# Design review: a minibinder for a Streptomyces DUF4276 family protein

The target was a DUF4276 family protein from Streptomyces, or possibly one domain of it.

Target sequence: MSPAPRRRRSVIVVAGESSNDREVLQHLIPALYPRCPKVVTINDKIKLAPALLQLSPRVETLRDSALRMAEGCNAELVGFVVHADLDEVSDQRYDQVRERITTQLRKTLPCHSALALSAVEMESWLMLFPDAFPKVRRGWTMRPEDRRKDFTKLANPKEHLQRHLGKPPYRESDSPKIMAAAVALGQISARPPGNNRSFRDFADQLAAWKKK

Starting binder, 93 residues: HLTDEEWDDYQDRIGEAHWRAGLSSPESLRRADELGALLNAIRNGRARPSELADFLRRNPDFNPLVPSILELLRAAGASQRDLDAIRAAVRSQ

Co-folded model of the target and the binder:
């Protein structure tokens, strides 16, 4: 009797405009998703949050790039994650953009899909993990008053970290290191102690993949 | 003659005008998809600007988008005659 055919490897592909944000997600996704397949990135710099009239062709381009990446890895594409910044404080705009993009992803991708729509920027997600900051730079600490904030209401989280985190000032290139430190501390969960609905929405989308 | 990037940037300005006009219903979003497909067809020579004028007559709640649409068409090389026809369609409502 012949052995069963070997299953292809599985990959999750991550897209987003910024390499820093894609790298943050490469750390975050395995920490949220048990027994996570390999996570790889694609470099397409395609804007989805402002897209309305061109959303369908932009998502089709990302689908095709993700499939080419999976083929290059000799793997099945089992998940697709795309990051976008909301870039404004608005619950109504957040809901509209999230629904529009997630609907298009479901129509177009041949696999599970999730939208990492950071309200307002990825830096607001980093603020959920304040114990990670001193692990990256010894002079970094989150102010006690910042630990209680709803980070979706902070209009300029990147500038906030630059001004208040300590010396040397935060740079965008520090963001993957901060997420990696949060993972190493064992602090990643679907419901971290801080408050940001956009992070919880992303975690919930990944959790839904396991139900099918 | 616009590059794909320039075309996309103008399209995003139209989408922002749609957002600022408060047009957020699922039906309005479907009509925005139709507008996008029509603009792409016009770009590719598969539709005429008169079809856009007809679309705008059928969708008067899109009138706040008309300035941004005209910016795109002018940048893409539409004739003054075609631009005037679109402006006239909006006024006939």
């Amino acid at each position: 009797m012949s052995p069963a055919p070997r299953r292809r490897r599985s990959v999750i592909v991550v897209a987003g405009e910024s390499s820093n944000d894609r790298e943050v997600l490469q750390h975050l996704i395995p920490a949220l998703y048990p027994r996570c397949p390999k996570v790889v990135t694609i470099n397409d710099k395609i804007k989805l949050a402002p897209a309305l009239l061109q959303l369908s062709p932009r998502v089709e381009t990302l689908r095709d790039s993700a499939l080419r990446m999976a083929e290059g890895c000799n793997a099945e594409l089992v998940g697709f994650v795309v990051h976008a910044d909301l870039d404004e404080v608005s619950d109504q705009r957040y809901d509209q953009v999230r629904e529009r993009i997630t609907t298009q992803l479901r129509k177009t991708l041949p696999c599970h899909s999730a939208l990492a729509l950071s309200a307002v920027e990825m830096e607001s997600w980093l603020m959920l993990f304040p114990d990670a900051f001193p692990k990256v730079r010894r002079g970094w600490t989150m102010r006690p008053e910042d630990r209680r904030k709803d980070f979706t209401k902070l209009a300029n989280p990147k500038e906030h970290l630059q001004r208040h985190l300590g010396k040397p000032p935060y740079r965008e290139s520090d963001s993957p290191k901060i997420m990696a430190a949060a993972v190493a501390l064992g602090q990643i969960s679907a419901r971290p102690p801080g408050n940001n609905r956009s992070f919880r929405d992303f975690a919930d989308q990944l959790a839904a993949w396991k139900k099918k | 003659h616009l590059t794909d990037e320039e075309w996309d940037d103008y399209q995003d300005r139209i989408g922002e005008a749609h957002w600022r006009a408060g047009l957020s219903s699922p039906e309005s979003l479907r009509r925005a998809d139709e507008l996008g497909a029509l603009l792409n067809a016009i770009r590719n020579g598969r539709a005429r600007p008169s079809e856009l004028a007809d679309f705008l007559r059928r969708n008067p709640d899109f009138n706040p988008l008309v300035p941004s649409i005209l910016e795109l068409l002018r940048a893409a090389g539409a004739s003054q005659r075609d631009l005037d026809a679109i402006r006239a369609a909006v006024r006939s409502q």

The target's site comprised a loop bearing Pro50, Leu52, Leu53 and Gln54, and helical residues including Arg58, Arg93 and Gln96. The binder faced it with helices 1 and 2. All structures and outcomes here were computed, with no experimental check. Each step mutated the best binder so far, called the parent.

## 1. Position 11

With alanine in place of Gln11, the prediction honestly looked like a wash. This helix 1 position kept touching target Gln54 but no longer reached Leu53. Elsewhere, binder Asp33 gained a salt bridge to target Arg100, possibly offsetting the loss. The starting design remained the parent.

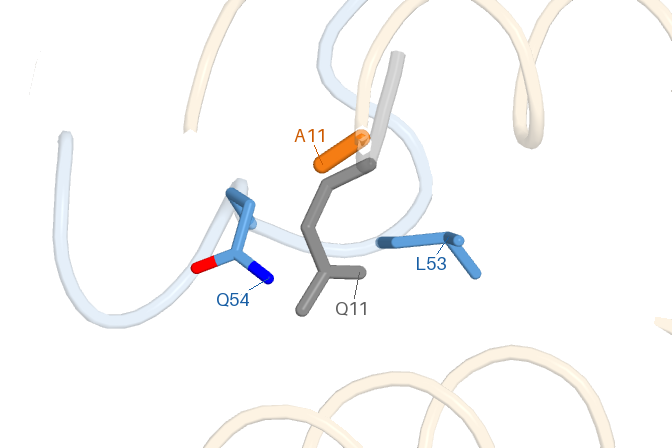
Alanine in place of Gln11 near target Leu53 and Gln54, with the old side chain gray, the new orange and target residues blue. Throughout, dashed lines are the polar contacts of just the one model drawn; a bond that most other predictions lack is treated as absent in the text.

## 2. Positions 24, 33 and 66

Given threonine in place of Ser24, glutamate in place of Asp33 and alanine in place of Val66, expected binding was essentially unaltered. Thr24, in a loop, sat more snugly against target Gln96. On helix 2, Glu33 only grazed target Ser56 and Gln104, and position 66 had no steady contact either way. None was kept.

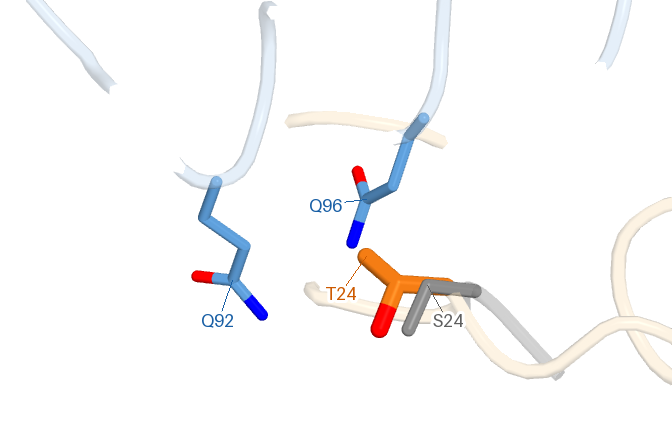
Threonine in place of Ser24, with target Gln92 and Gln96.

## 3. Positions 14, 18 and 33

For valine in place of Ile14, leucine in place of His18 and glutamate in place of Asp33, binding was expected to rise. On helix 1, Val14 and Leu18 preserved contacts with target Leu53 and Leu52, respectively. Where aspartate had only brushed target Leu52, the longer Glu33 hydrogen-bonded to the target's Leu55 backbone and formed a salt bridge with Arg100. Binder Ala32 and Asn40 lost contacts.

Glutamate had not made these bonds in step 2, so its accompanying mutations may have mattered. All three were carried forward.

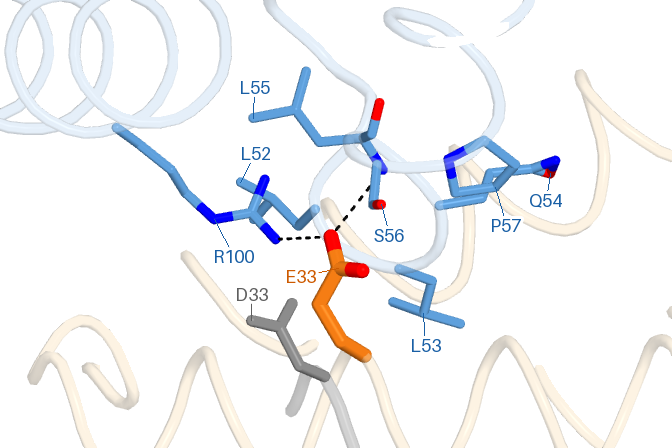
Glutamate in place of Asp33, with target Leu55, Ser56 and Arg100.

## 4. Position 11

With methionine in place of Gln11, predicted binding strength seemed higher than the parent's. Both residues lay against target Leu53 and Gln54. Methionine probably suited the leucine better, offering a nonpolar surface and the reach that alanine had lacked. It joined the parent.

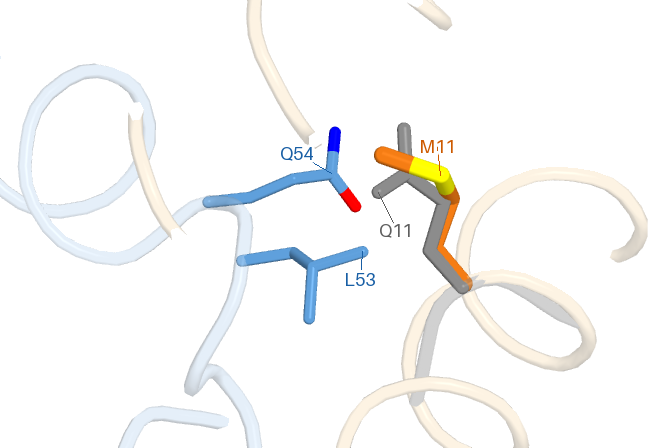
Methionine in place of Gln11, with target Leu53 and Gln54.

## 5. Positions 12, 19 and 33

With tryptophan in place of Asp12, tyrosine in place of Trp19 and threonine in place of Glu33, predicted recognition was far poorer than the parent's. The binder could not be placed reliably. The mutations removed the acids paired with target Arg58 and Arg100 and shrank the ring against Arg93 and Gln96, any of which could have contributed. The parent stood.

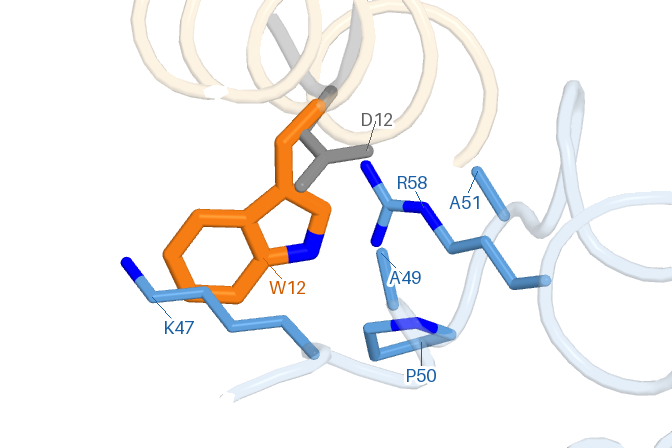
Tryptophan in place of Asp12, with target Lys47, Pro50 and Arg58.

## 6. Positions 12, 18 and 36

Valine in place of Asp12, alanine in place of Leu18 and alanine in place of Gly36 looked like a long way backward in the prediction, and were dropped. No dependable complex emerged. Valine could not form aspartate's salt bridge to target Arg58, Ala18 offered less surface to target Leu52, and Ala36 may have crowded target Leu53.

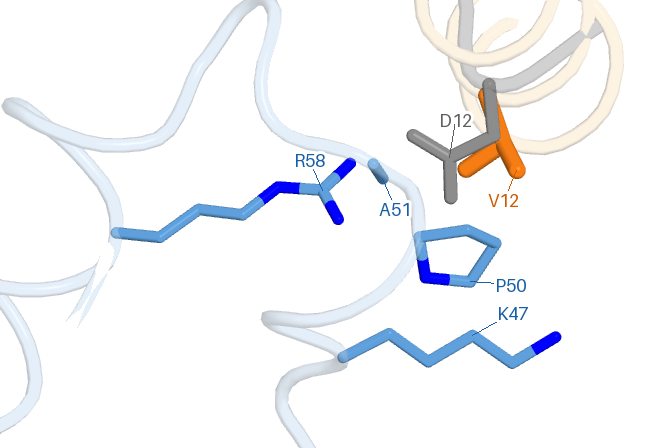
Valine in place of Asp12, with target Pro50 and Arg58.

## 7. Positions 8, 19 and 24

Given leucine in place of Asp8 and arginine in place of both Trp19 and Ser24, expected binding was greatly diminished, and the binder's position was uncertain. Asp8 had bonded to target Gln54 and Arg58, and Ser24 to target Gln96. Removing an acid while adding positive charge near target Arg93 plausibly clashed with this basic site. None was retained.

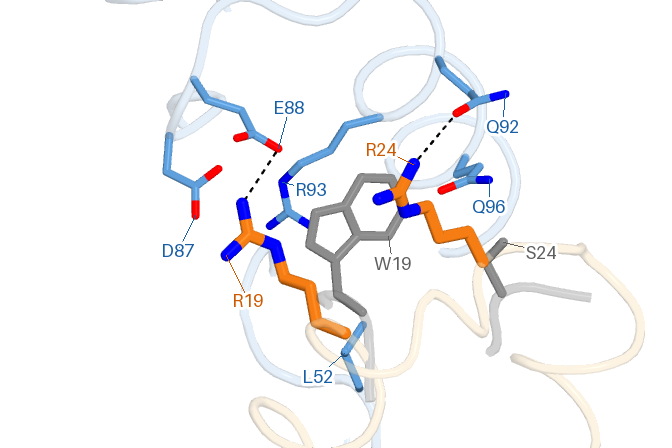
Arginine in place of Trp19 and Ser24, with target Glu88, Arg93 and Gln96.

## 8. Positions 29, 32 and 35

For valine in place of Leu29, glutamine in place of Ala32 and valine in place of Leu35, all on helix 2, binding was expected to fall. Val29 rested against target Arg100 and Gln32 hydrogen-bonded to it, but Val35 hardly reached target Leu53. That loosening, or valine's poor fit to helices, may have outweighed the gains, which included a restored bond from binder Asn40 to target Gln54. The parent was unchanged.

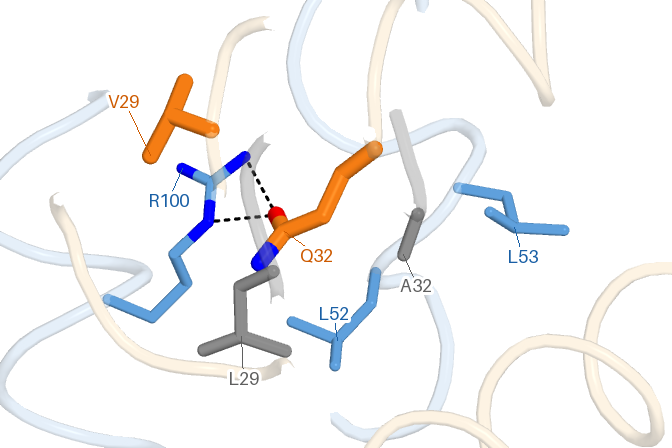
Glutamine in place of Ala32 and valine in place of Leu29, with target Leu52, Leu53 and Arg100.

## 9. Positions 24, 29 and 49

With threonine in place of Ser24, phenylalanine in place of Leu29 and alanine in place of Pro49, modelled binding seemed stronger than the parent's. Phe29 pressed against target Leu52 and Arg100, which leucine had only skimmed. Position 24 still hydrogen-bonded to target Gln96, now through backbone, and position 49 stayed off the interface. An aromatic ring suits both leucine and arginine, making Phe29 a plausible but untested explanation. All three were adopted.

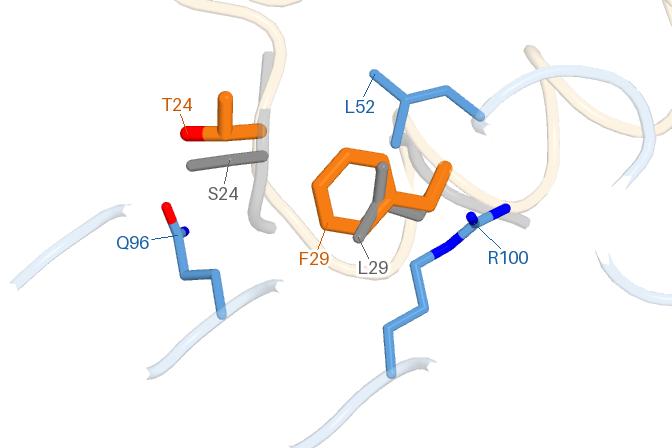
Phenylalanine in place of Leu29 and threonine in place of Ser24, with target Leu52, Gln96 and Arg100.

## 10. Position 91

With glutamate in place of Arg91, predicted recognition roughly equalled the parent's. Neither residue, on helix 5, made steady contact with the target, which probably explained the indifference to charge. Arginine stayed.

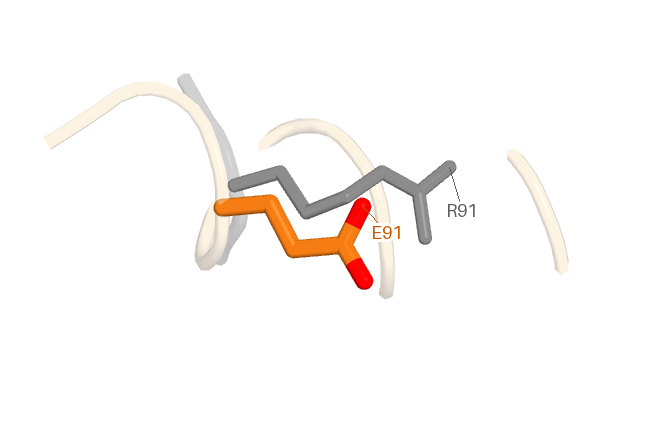
Glutamate in place of Arg91, with no target residue close enough to draw.

## 11. Positions 18, 33 and 35

Lysine in place of Leu18, tryptophan in place of Glu33 and alanine in place of Leu35 honestly looked like a major predicted setback, with no trustworthy binding arrangement. The binder gave up the leucines covering target Leu52 and Leu53, along with the acid that bonded to Arg100 and the Leu55 and Ser56 backbone. Their separate costs were unknown, and the variant was discarded.

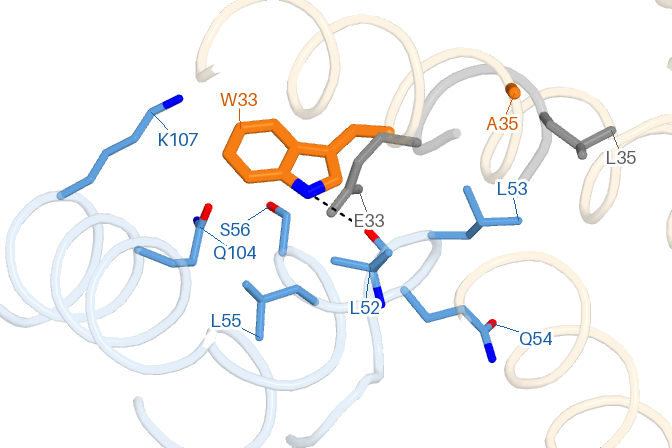
Tryptophan in place of Glu33 and alanine in place of Leu35, with target Leu52, Leu53, Leu55 and Ser56.

## 12. Position 19

Given asparagine in place of Trp19, expected binding was diminished. Tryptophan had spanned target Leu52, Arg93 and Gln96, whereas asparagine only brushed the first two. Binder Glu16 also lost its salt bridge to target Arg93, and binder Thr24 its bond to Gln96. The large ring apparently supported this whole patch, and it stayed.

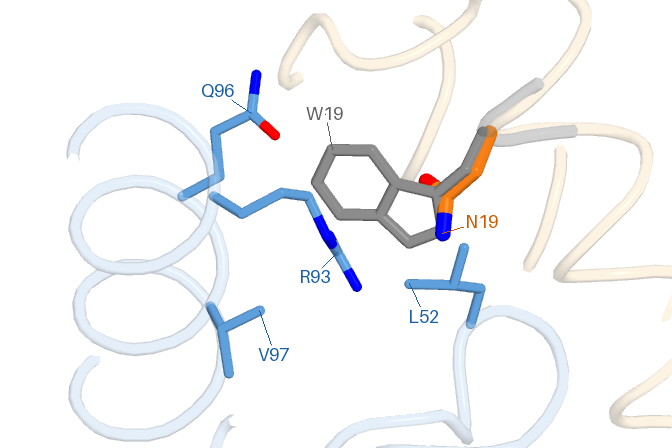
Asparagine in place of Trp19, with target Leu52, Arg93 and Gln96.

## 13. Positions 16, 33 and 35

For lysine in place of Glu16, alanine in place of Glu33 and threonine in place of Leu35, binding was expected to drop. Lys16 escaped glutamate's proximity to target Glu88 but forfeited the salt bridge to Arg93. Ala33 lost the bonds to target Arg100 and the nearby backbone, and Thr35 scarcely met target Leu53. These losses probably added up, and the parent was kept.

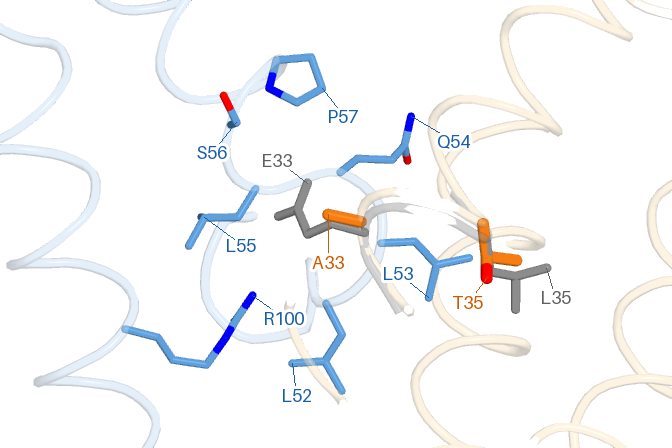
Alanine in place of Glu33 and threonine in place of Leu35, with target Leu53, Leu55, Ser56 and Arg100.

## 14. Positions 12, 14 and 29

With alanine in place of Asp12, proline in place of Val14 and tyrosine in place of Phe29, predicted binding seemed far weaker than the parent's. Ala12 lost the salt bridge to target Arg58, and Tyr29 kept target Arg100 but lost Leu52. Pro14 still met target Leu53, though it may have distorted helix 1, since binder Met11 lost that contact. None went forward.

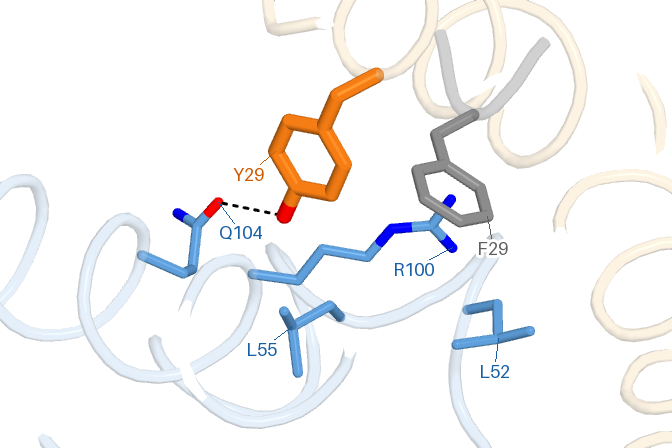
Tyrosine in place of Phe29, with target Leu52 and Arg100.

## 15. Positions 9, 11 and 12

With asparagine in place of both Asp9 and Asp12, and arginine in place of Met11, predicted recognition was much poorer than the parent's. Salt bridges to target Lys47 and Arg58 disappeared, although Asn12 hydrogen-bonded to target Gln54. Arg11 left target Leu53 and put positive charge beside Arg58. This basic patch appeared to favor the parent's acids, which were retained.

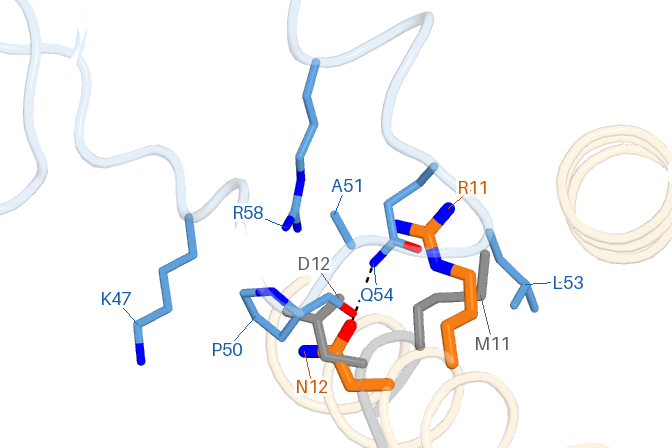
Asparagine in place of Asp12 and arginine in place of Met11, with target Lys47, Leu53, Gln54 and Arg58.

## 16. Positions 14, 29 and 33

Alanine in place of Val14, tyrosine in place of Phe29 and histidine in place of Glu33 looked like a move backward in the model. Ala14 made only glancing contact with target Leu53, and Tyr29 again missed target Leu52. His33 lay against target Leu53 and Ser56 and kept the Leu55 backbone bond, but lacked the salt bridge to Arg100. Any of these losses might have mattered, and the parent stood.

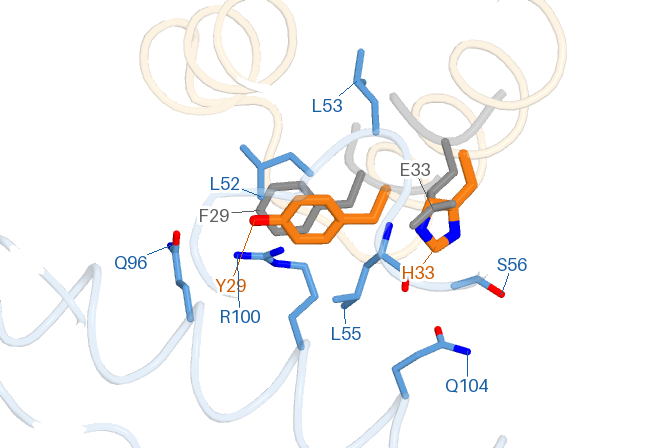
Histidine in place of Glu33 and tyrosine in place of Phe29, with target Leu52, Leu55 and Arg100.

## 17. Position 71

Given aspartate in place of Glu71, expected binding was about the same. The mutation preserved the charge at a helix 4 position with no steady target contact. It was not kept.

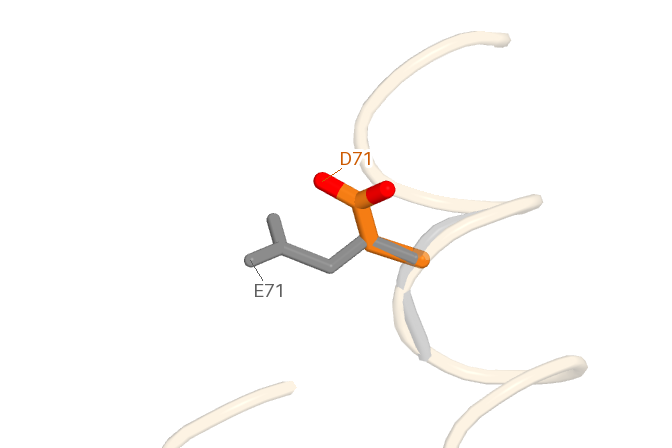
Aspartate in place of Glu71, with no target residue close enough to draw.

## The final design and what the predictions favored

The best design came from step 9 and carried Met11, Val14, Leu18, Thr24, Phe29, Glu33 and Ala49. It was predicted to bind far better than the start, with a confidently modelled interface.

Final sequence: HLTDEEWDDYMDRVGEALWRAGLTSPESFRRAEELGALLNAIRNGRARASELADFLRRNPDFNPLVPSILELLRAAGASQRDLDAIRAAVRSQ

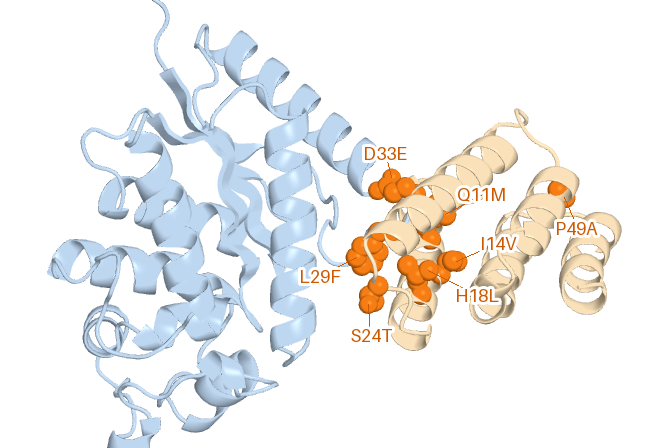
The final complex, with the target pale blue, the binder pale orange and side chains that differ from the start as orange spheres.

The predictions favored nonpolar cover for the target's loop leucines: binder Met11, Val14 and Leu35 on Leu53, and binder Leu18, Trp19 and Phe29 on Leu52. Trp19 also reached target Arg93 and Gln96, beside the hydrogen bond from binder Thr24. Around this core, they favored acids facing the target's basic residues: Asp8 and Asp12 at Arg58, Asp9 at Lys47, Glu16 at Arg93 and Glu33 at Arg100. Binder Arg20 paired with target Glu88.

Single mutations supported methionine at binder position 11 and a large ring at 19, while the other preferences were inferred from contacts and combined mutations. The predictions argued against removing the interface acids, especially Asp12, adding positive charge near the target's arginines, shrinking the nonpolar core, or putting proline within helix 1. Mutations at binder positions 71 and 91, off the interface, offered no predicted gain.